Designing a minibinder against an RsmD-family RNA methyltransferase

A phenylalanine on a β-strand is the landmark of this site on an RsmD-family RNA methyltransferase, an aromatic ring with charged and polar residues nearby. Our 66-residue minibinder starts with its first helix lying across it. Every structure and binding effect here is a prediction from computer-modelled interfaces, with nothing measured.

Target: MIRIISGKHRGRKIQAPKNLPVRPTTDRAKESLFNILNNHFYFDEVTALDLCSGTGNISYELASRGCPDIIAIDDNQACIKFIQETAEKLEMDTLHAFRAEIFQFVEKDSKTYDLIFADPPFDFDQYEKLVEKIFEKNLLSEEGFLVVEHQSMQDLSSFPHFSNVRAYGNVSFSFFEHEKEAGDE

Starting binder: MKKMRKKRVIAHLQYFMQMGEPKNSEIKKFIEKIPAPDEESIKKAVDELSDEDLEKLYELVKKELQ

Predicted complex (target, then binder):
Amino acid sequence: MIRIISGKHRGRKIQAPKNLPVRPTTDRAKESLFNILNNHFYFDEVTALDLCSGTGNISYELASRGCPDIIAIDDNQACIKFIQETAEKLEMDTLHAFRAEIFQFVEKDSKTYDLIFADPPFDFDQYEKLVEKIFEKNLLSEEGFLVVEHQSMQDLSSFPHFSNVRAYGNVSFSFFEHEKEAGDE
Amino acid sequence: MKKMRKKRVIAHLQYFMQMGEPKNSEIKKFIEKIPAPDEESIKKAVDELSDEDLEKLYELVKKELQ
């Protein structure tokens, strides 16, 4: 059960098919994440990428909060079909879902995003490569954030561009950003 | 809104150019005229469309992903 917390669709509940490989972010973790993001962004000015979107939990919240341009990527066609149908039903015209493998997408994409969210499966052993490729391809805007959801026992703080981590029980969000203008240090 | 429909068309065309081939021949022909898969190049081509042609292309890209 996905619950939209704020915005145009606040309180809306979305039931994903039970047969999909779902690792839902808890309502508490999602609320905490968006409280942090709300301190850094006006969502109606954000271009966003949702990598490994699953059934679309993060994407729907972004759309509800007025994000004008959201790309959701997952390699599972059934997940993408569900997101497309849900976006149509809820008239989320700014949410665009496409099937792709995440490294193939990142390598070929030429768009720049203010927010990139990634929740790759935990048996995915290339977190650092993903972070490095996103920055190498300049997919993140100068003031943007890459947010990686991972198990709290994993430590991403040694990765390049690491900024901060916030833990919510067994789930953590690690934040990555461009270096600030401090080249004279 | 025509502005929102342009954005949706641009996103879909970018996906087709970067990630895969659309089945529809009118989409393929339109994409062949775009020099690069970046948003600015695609937007430039889309902005040259009449309102009628934009609406036609919008319905084609929407149907292609269904």

The ring is the target's Phe98. Swapped residues always belong to the binder, and the partners they touch belong to the target. Each design is built on and compared with the working design, the best so far.

1. Q: What happens with glycine in place of Met19, leucine in place of Glu39 and arginine in place of Lys62? Met19, on the first helix, rests against Gln104, Phe105 and Lys108. On later helices, Glu39 pairs with Lys111 near the like-charged Asp69, and Lys62 pairs with Glu88. A: The design ranks worse, with no reliable pose. Lost packing at 19 and broken pairing at 39 could both contribute.

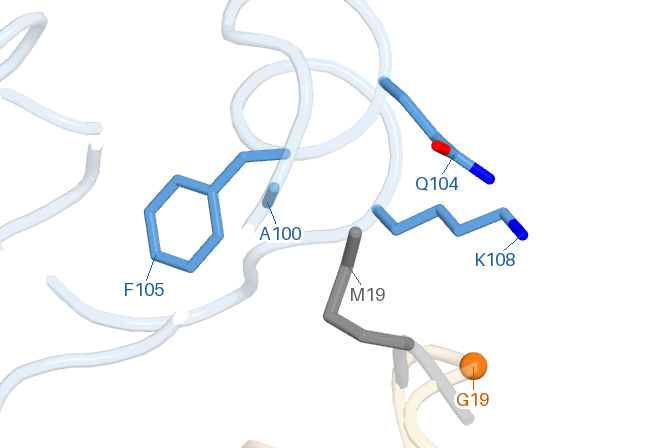
Glycine in place of Met19, overlaid on the earlier pose near Gln104, Phe105 and Lys108, with old side chains gray, new ones orange and target residues blue. These views use one predicted model apiece and draw its polar contacts as dashes; the discussion ignores those that don't recur across predictions.

2. Q: How about methionine in place of both Arg8 and Glu39, and tryptophan in place of Tyr15? Arg8 leans on His96, Glu39 pairs with Lys111, and Tyr15 covers Phe98 while hydrogen-bonding to Arg99's backbone. A: It comes out behind in the prediction, its placement uncertain. Tryptophan's bulkier ring may be unable to reproduce that bond.

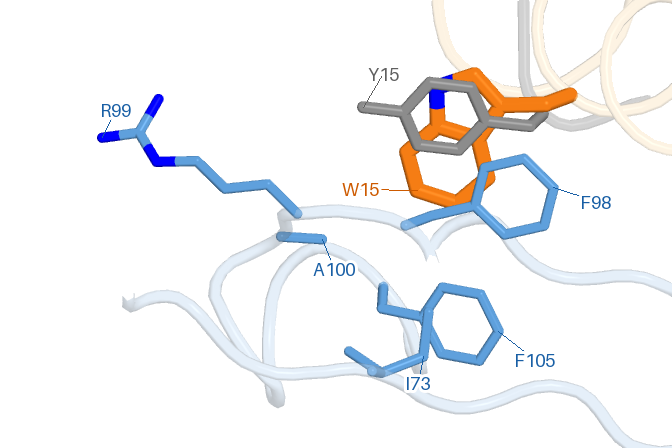
Tryptophan in place of Tyr15, beside target Phe98 and Arg99.

3. Q: Does arginine suit in place of both Lys7, which grazes Pro68, and Met19, which lies against Gln104, Phe105 and Lys108? A: The calculation disfavors it and finds no dependable arrangement. A positive charge near Lys108 is a plausible liability.

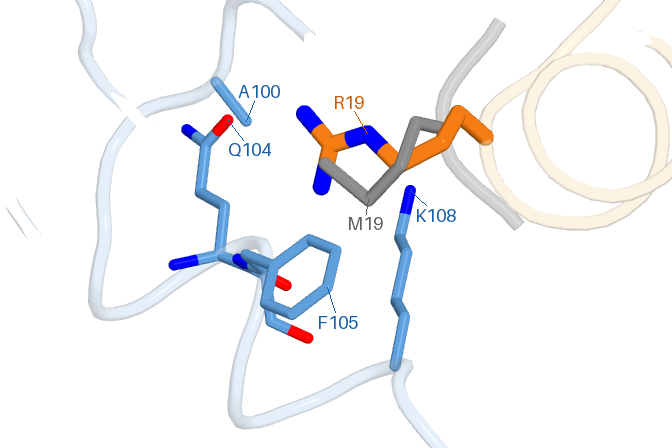
Arginine in place of Met19, near target Gln104, Phe105 and Lys108.

4. Q: What about glutamine in place of His12 and tryptophan in place of Tyr15, two residues touching Phe98? A: This ranks worse, without a convincing pose. Disturbing both may spoil the fit around the ring.

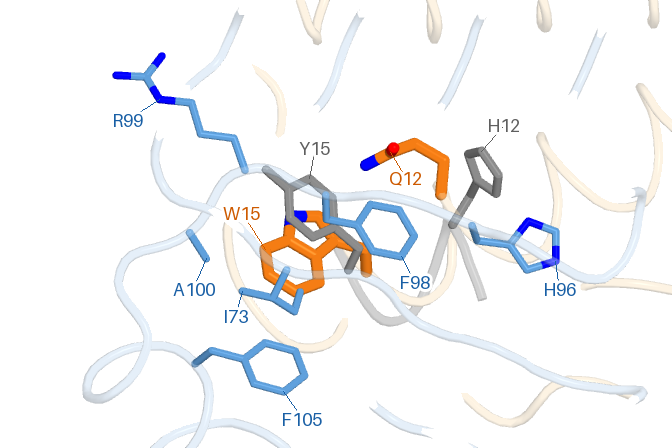
Glutamine in place of His12 and tryptophan in place of Tyr15, around target Phe98.

5. Q: What follows from glycine in place of Met19 and glutamate in place of Asp38? Met19 sits by Phe105, while Asp38, in a loop, only brushes Ser110. A: The pair comes out behind, with no clear docking position. Glycine is the likelier cause, since it removes a packing side chain and tends to loosen helices.

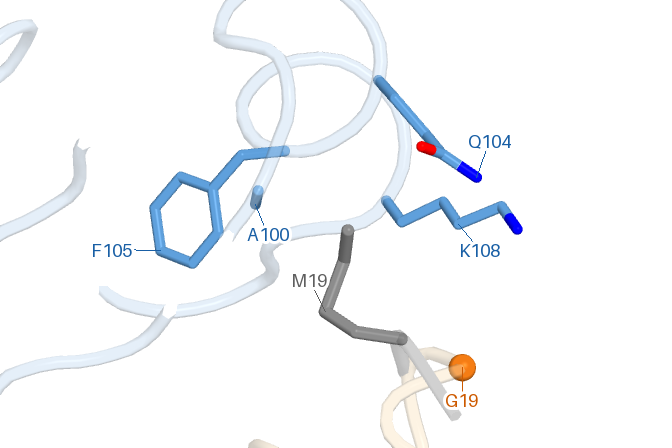
Glycine in place of Met19, overlaid on the earlier pose by target Phe105 and Lys108.

6. Q: How do leucine in place of Arg8, asparagine in place of Gln18 and glutamate in place of Lys62 fare? Arg8 touches His96, Gln18 hydrogen-bonds to Asp109 and Ser110, and Lys62 pairs with Glu88. A: They are disfavored, and the pose is unresolved. Turning a salt bridge with Glu88 into repulsion is one possible reason.

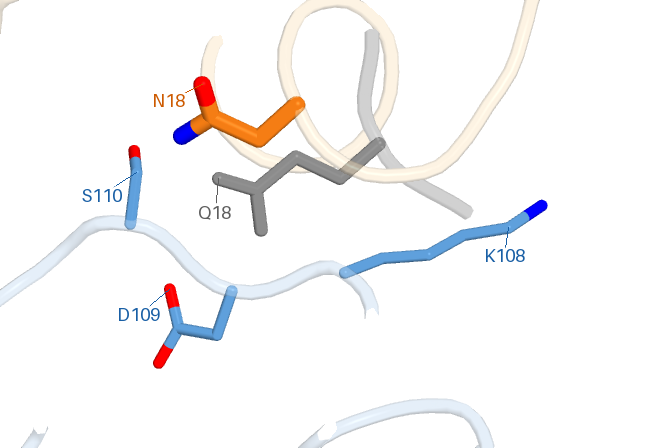
Asparagine in place of Gln18, beside target Lys108, Asp109 and Ser110.

7. Q: And proline in place of Ala11, which touches His96, with isoleucine in place of Met19, by Phe105? A: The design ranks worse and cannot be placed with assurance. Proline may kink the helix, so this says little about isoleucine.

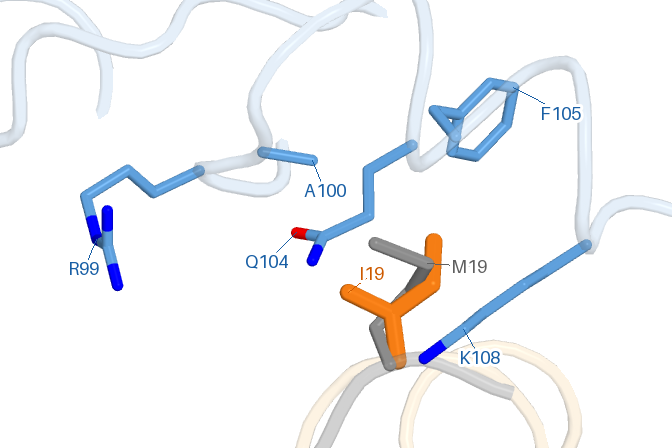
Isoleucine in place of Met19, near target Gln104, Phe105 and Lys108.

8. Q: What comes of valine in place of His12, tyrosine in place of Glu39 and arginine in place of Gln66? His12 touches Phe98, Glu39 lies between Lys111 and Asp69, and the terminal Gln66 has no stable partner. A: This comes out ahead and becomes the working design. Val12 still meets Phe98, while Tyr39 and Arg66 make no lasting contact. The binder's Arg8 gains hydrogen bonds to His96 and the backbones of Met92 and Leu95, and its Gln18 loses the bond to Asp109. Nonpolar cover on Phe98 or relief from Asp69's repulsion could explain the gain.

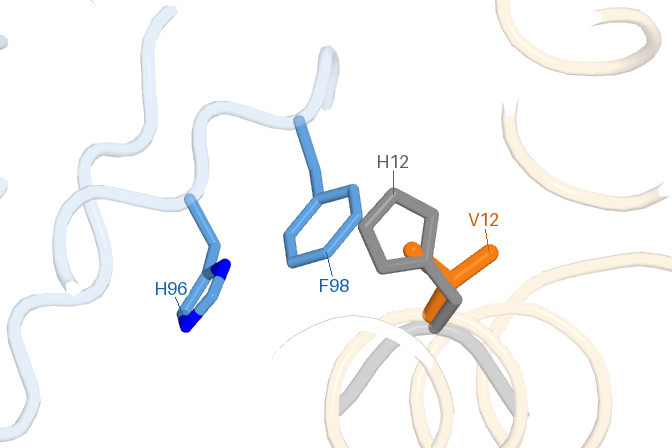
Valine in place of His12, beside target His96 and Phe98.

9. Q: What about asparagine in place of Gln18, bonded to Ser110, and histidine in place of Leu65, which touches Phe98 from the binder's tail? A: Both carry forward, as the design ranks better. Asn18 rests on Lys108, and His65 stays on Phe98, perhaps helped by ring-to-ring contact. The first helix seems to resettle: Lys7 meets Asp69, Ala11 meets Phe98, Gln14 hydrogen-bonds to Asp109, and Arg8 loses its new bonds.

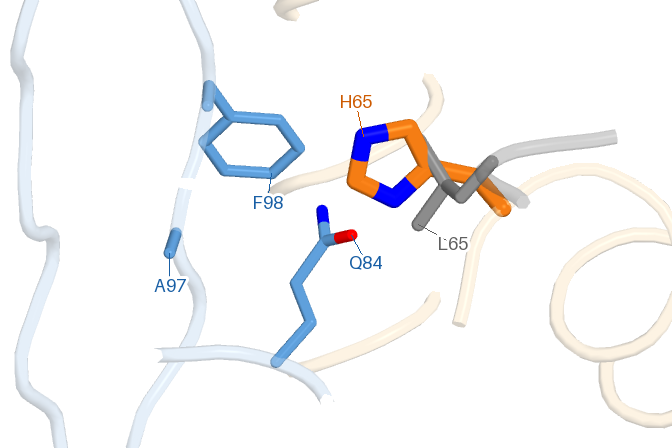
Histidine in place of Leu65, near target Gln84, Ala97 and Phe98.

10. Q: How does the helix take arginine in place of Lys7, methionine in place of Ala11 and lysine in place of Tyr15? Lys7 touches Asp69, Ala11 sits against His96 and Phe98, and Tyr15 spans Phe98 and Arg99. A: It falls far behind in the prediction, with no trustworthy pose. Methionine may crowd alanine's space, and lysine lacks tyrosine's ring.

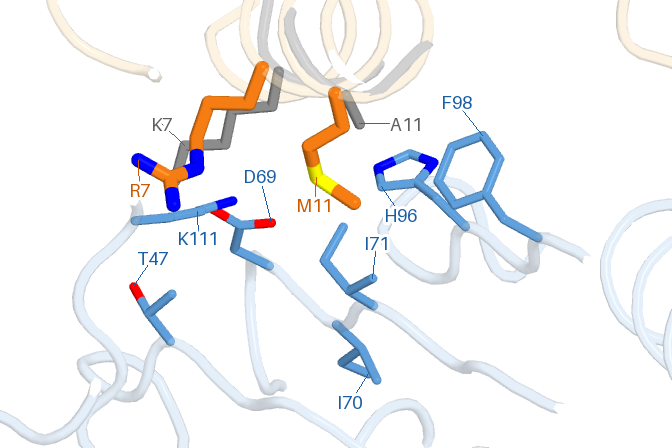
Arginine in place of Lys7 and methionine in place of Ala11, overlaid on the earlier pose near target Asp69, His96 and Phe98.

11. Q: What about valine in place of Lys7, at Asp69, and aspartate in place of Tyr15, at Phe98 and Arg99? A: They rank far worse, leaving the binder's position in doubt. Aspartate is probably too short and polar to cover Phe98.

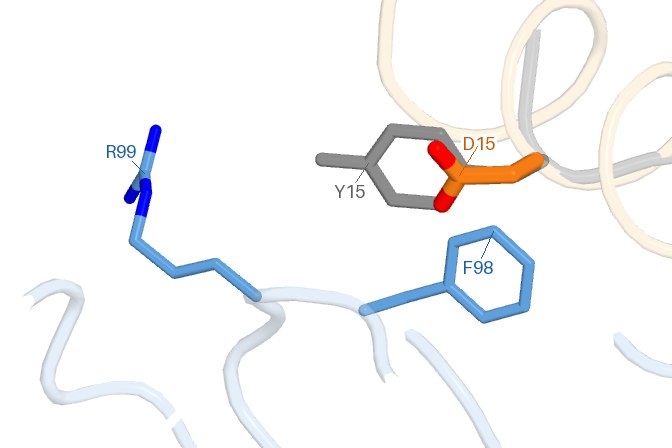
Aspartate in place of Tyr15, overlaid on the earlier pose by target Phe98 and Arg99.

12. Q: What results from leucine in place of Arg8, lysine in place of Ala11 and serine in place of Met19? Arg8 touches His96, Ala11 touches His96 and Phe98, and Met19 now meets Ala100 and Gln104. A: The calculation strongly disfavors this, offering no settled complex. Lysine may be too big for its spot and serine too small.

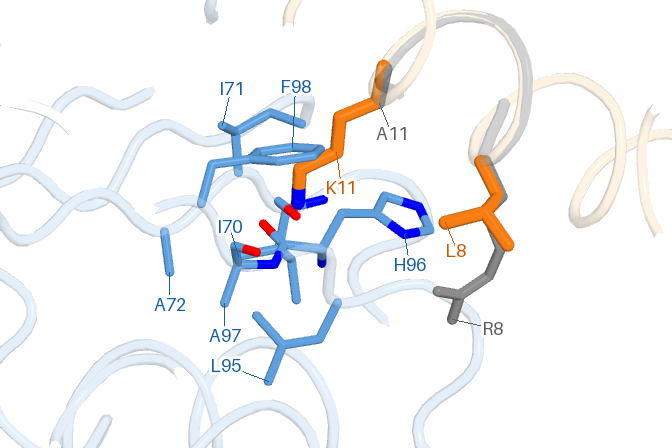
Leucine in place of Arg8 and lysine in place of Ala11, overlaid on the earlier pose near target His96 and Phe98.

13. Q: How about histidine in place of Gln14, lysine in place of Gly20 and glycine in place of Ala36? Gln14 hydrogen-bonds to Asp109, and the other two sit in loops without steady partners. A: The design is favored and takes over as the working design. His14 lies against Asp109, while the loop positions stay unengaged. The binder's Met19 regains Lys108 and its Lys7 slips off Asp69. These contacts leave the gain unexplained.

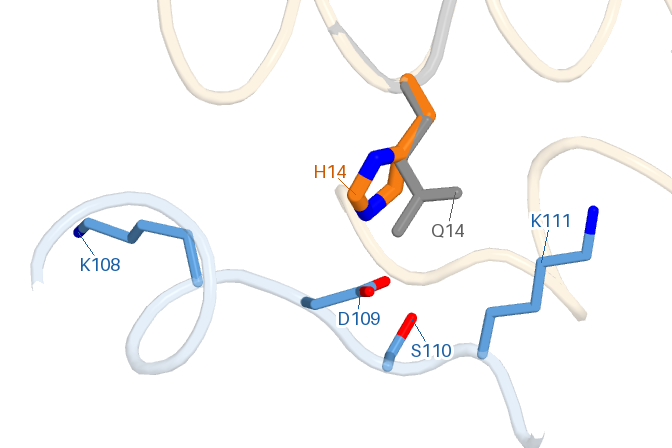
Histidine in place of Gln14, beside target Asp109 and Ser110.

14. Q: What do leucine in place of Lys7 and histidine in place of Tyr39 do? Lys7 skims Pro68, Asp69 and His96. Tyr39 by now rests on Lys111, its backbone hydrogen-bonded to Ser110. A: They come out ahead and are kept. Leu7 settles against Asp69, and His39 retains tyrosine's contacts while also nestling against Ser110. Closer packing at either spot may be responsible.

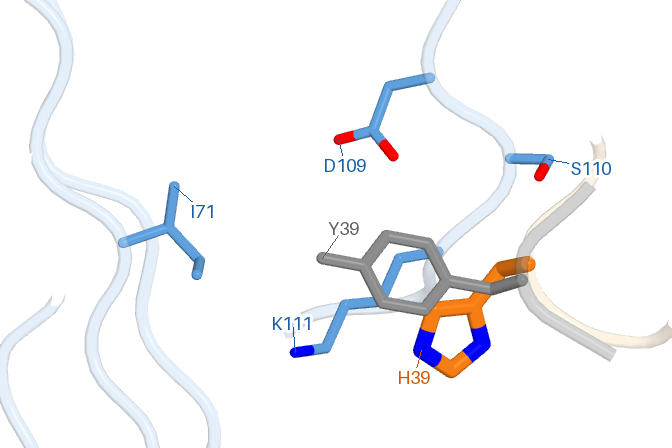
Histidine in place of Tyr39, near target Ser110 and Lys111.

15. Q: What about phenylalanine in place of Tyr15, the partner of Phe98 and Arg99, and arginine in place of Asp38, which grazes Ser110? A: This ranks far worse, with no credible pose. Phenylalanine keeps the ring but lacks the hydroxyl, suggesting that the bond to Arg99's backbone matters, though the charge reversal at 38 may contribute.

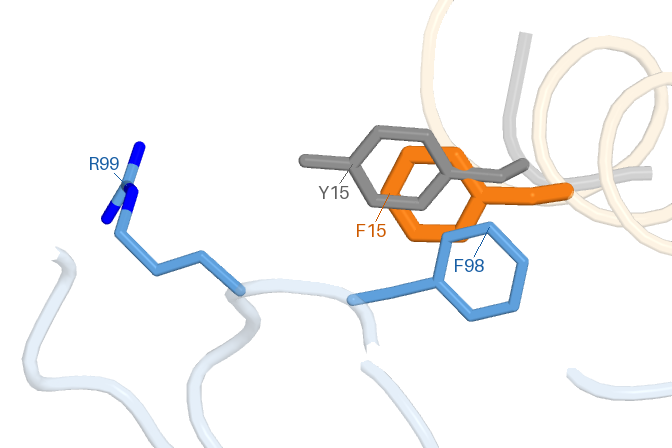
Phenylalanine in place of Tyr15, beside target Phe98 and Arg99.

16. Q: How do isoleucine in place of Met4 and phenylalanine in place of Met19 fare? Met4, early in the first helix, touches Thr94, and Met19 touches Gln104, Phe105 and Lys108. A: They rank better, giving a new working design. Ile4 meets Asp93, while Phe19 keeps methionine's partners and adds Ala100. A broad ring plausibly fills this patch more fully, although neither swap is tried alone.

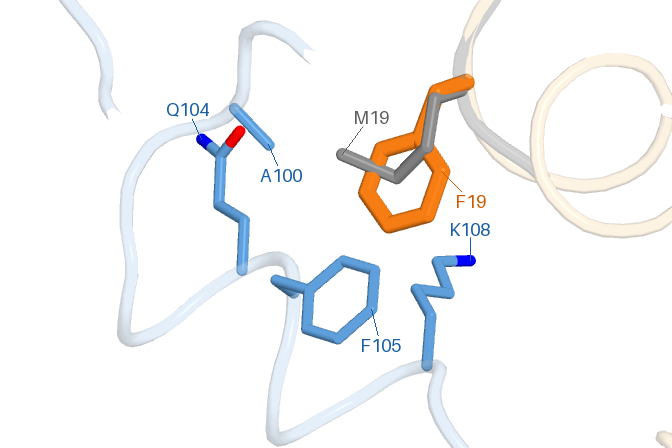
Phenylalanine in place of Met19, among target Ala100, Gln104, Phe105 and Lys108.

17. Q: What about asparagine in place of Ile4, glutamate in place of Phe19 and tyrosine in place of His65? These touch Asp93, the Phe105 patch and Phe98, respectively. A: The design comes out far behind, and no firm pose emerges. Trading nonpolar packing for polar groups at 4 and 19 may be the cost.

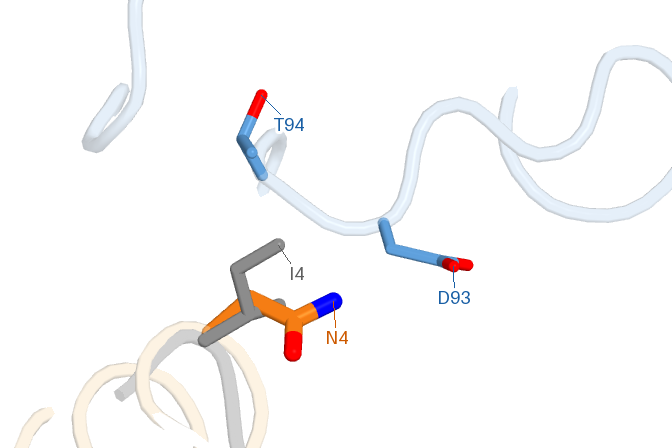
Asparagine in place of Ile4, overlaid on the earlier pose near target Asp93 and Thr94.

18. Q: What happens with glutamine in place of His14, which rests on Asp109, and asparagine in place of Arg66, now salt-bridged to Glu88? A: The pair is strongly disfavored. Gln14 hydrogen-bonds to Asp109 and the binder's Ala11 picks up His96, but Asn66 only skims Gln84 and Glu88. The lost salt bridge, histidine's lost packing or both may be to blame.

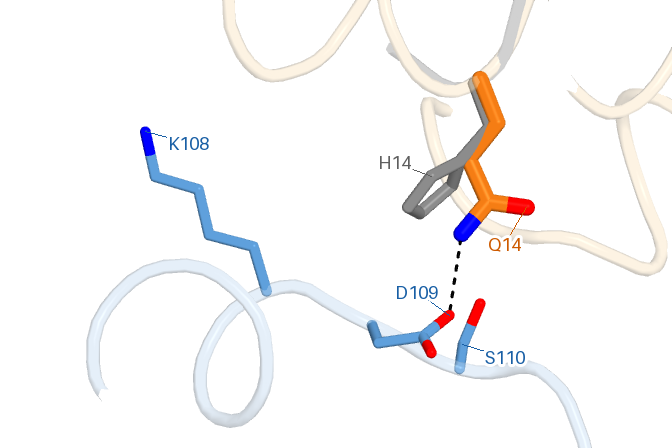
Glutamine in place of His14, beside target Lys108, Asp109 and Ser110.

Design 16 is the overall best, carrying the swaps from designs 8, 9, 13, 14 and 16. It ranks far better than the start, with a confidently predicted interface.

Final binder: MKKIRKLRVIAVLHYFMNFKEPKNSEIKKFIEKIPGPDHESIKKAVDELSDEDLEKLYELVKKEHR

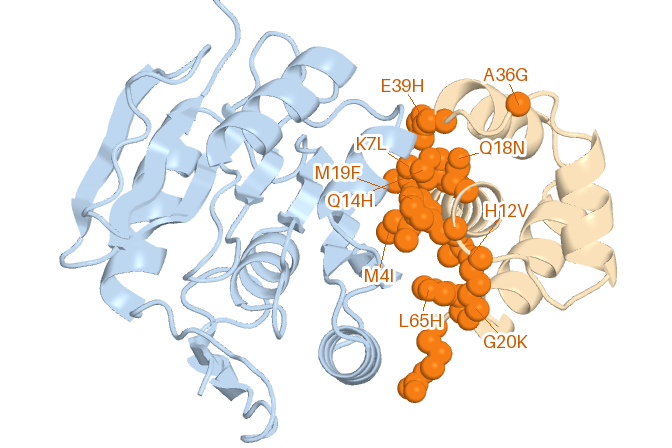
The final complex, with the target pale blue, the binder pale orange and side chains that differ from the start as orange spheres.

Since the swaps come in groups, single-position preferences are inferences. The predictions favor surrounding the target's Phe98 with a small Ala11, a compact nonpolar Val12, and the rings of Tyr15 and His65. Tyr15 also hydrogen-bonds to Arg99's backbone, and every design replacing it falls behind. At 19, they favor a large aromatic side chain against Ala100, Gln104, Phe105 and Lys108.

Around this core, the favored binder sets aliphatic Ile4 and Leu7 against Asp93 and Asp69, Arg8 on His96, His14 on Asp109, Asn18 on Lys108 and His39 by Ser110 and Lys111. Positively charged Arg66 pairs with Glu88. The calculations argue against bulk or proline at 11, tiny or charged residues at 19, and giving up tyrosine's ring or hydroxyl at 15.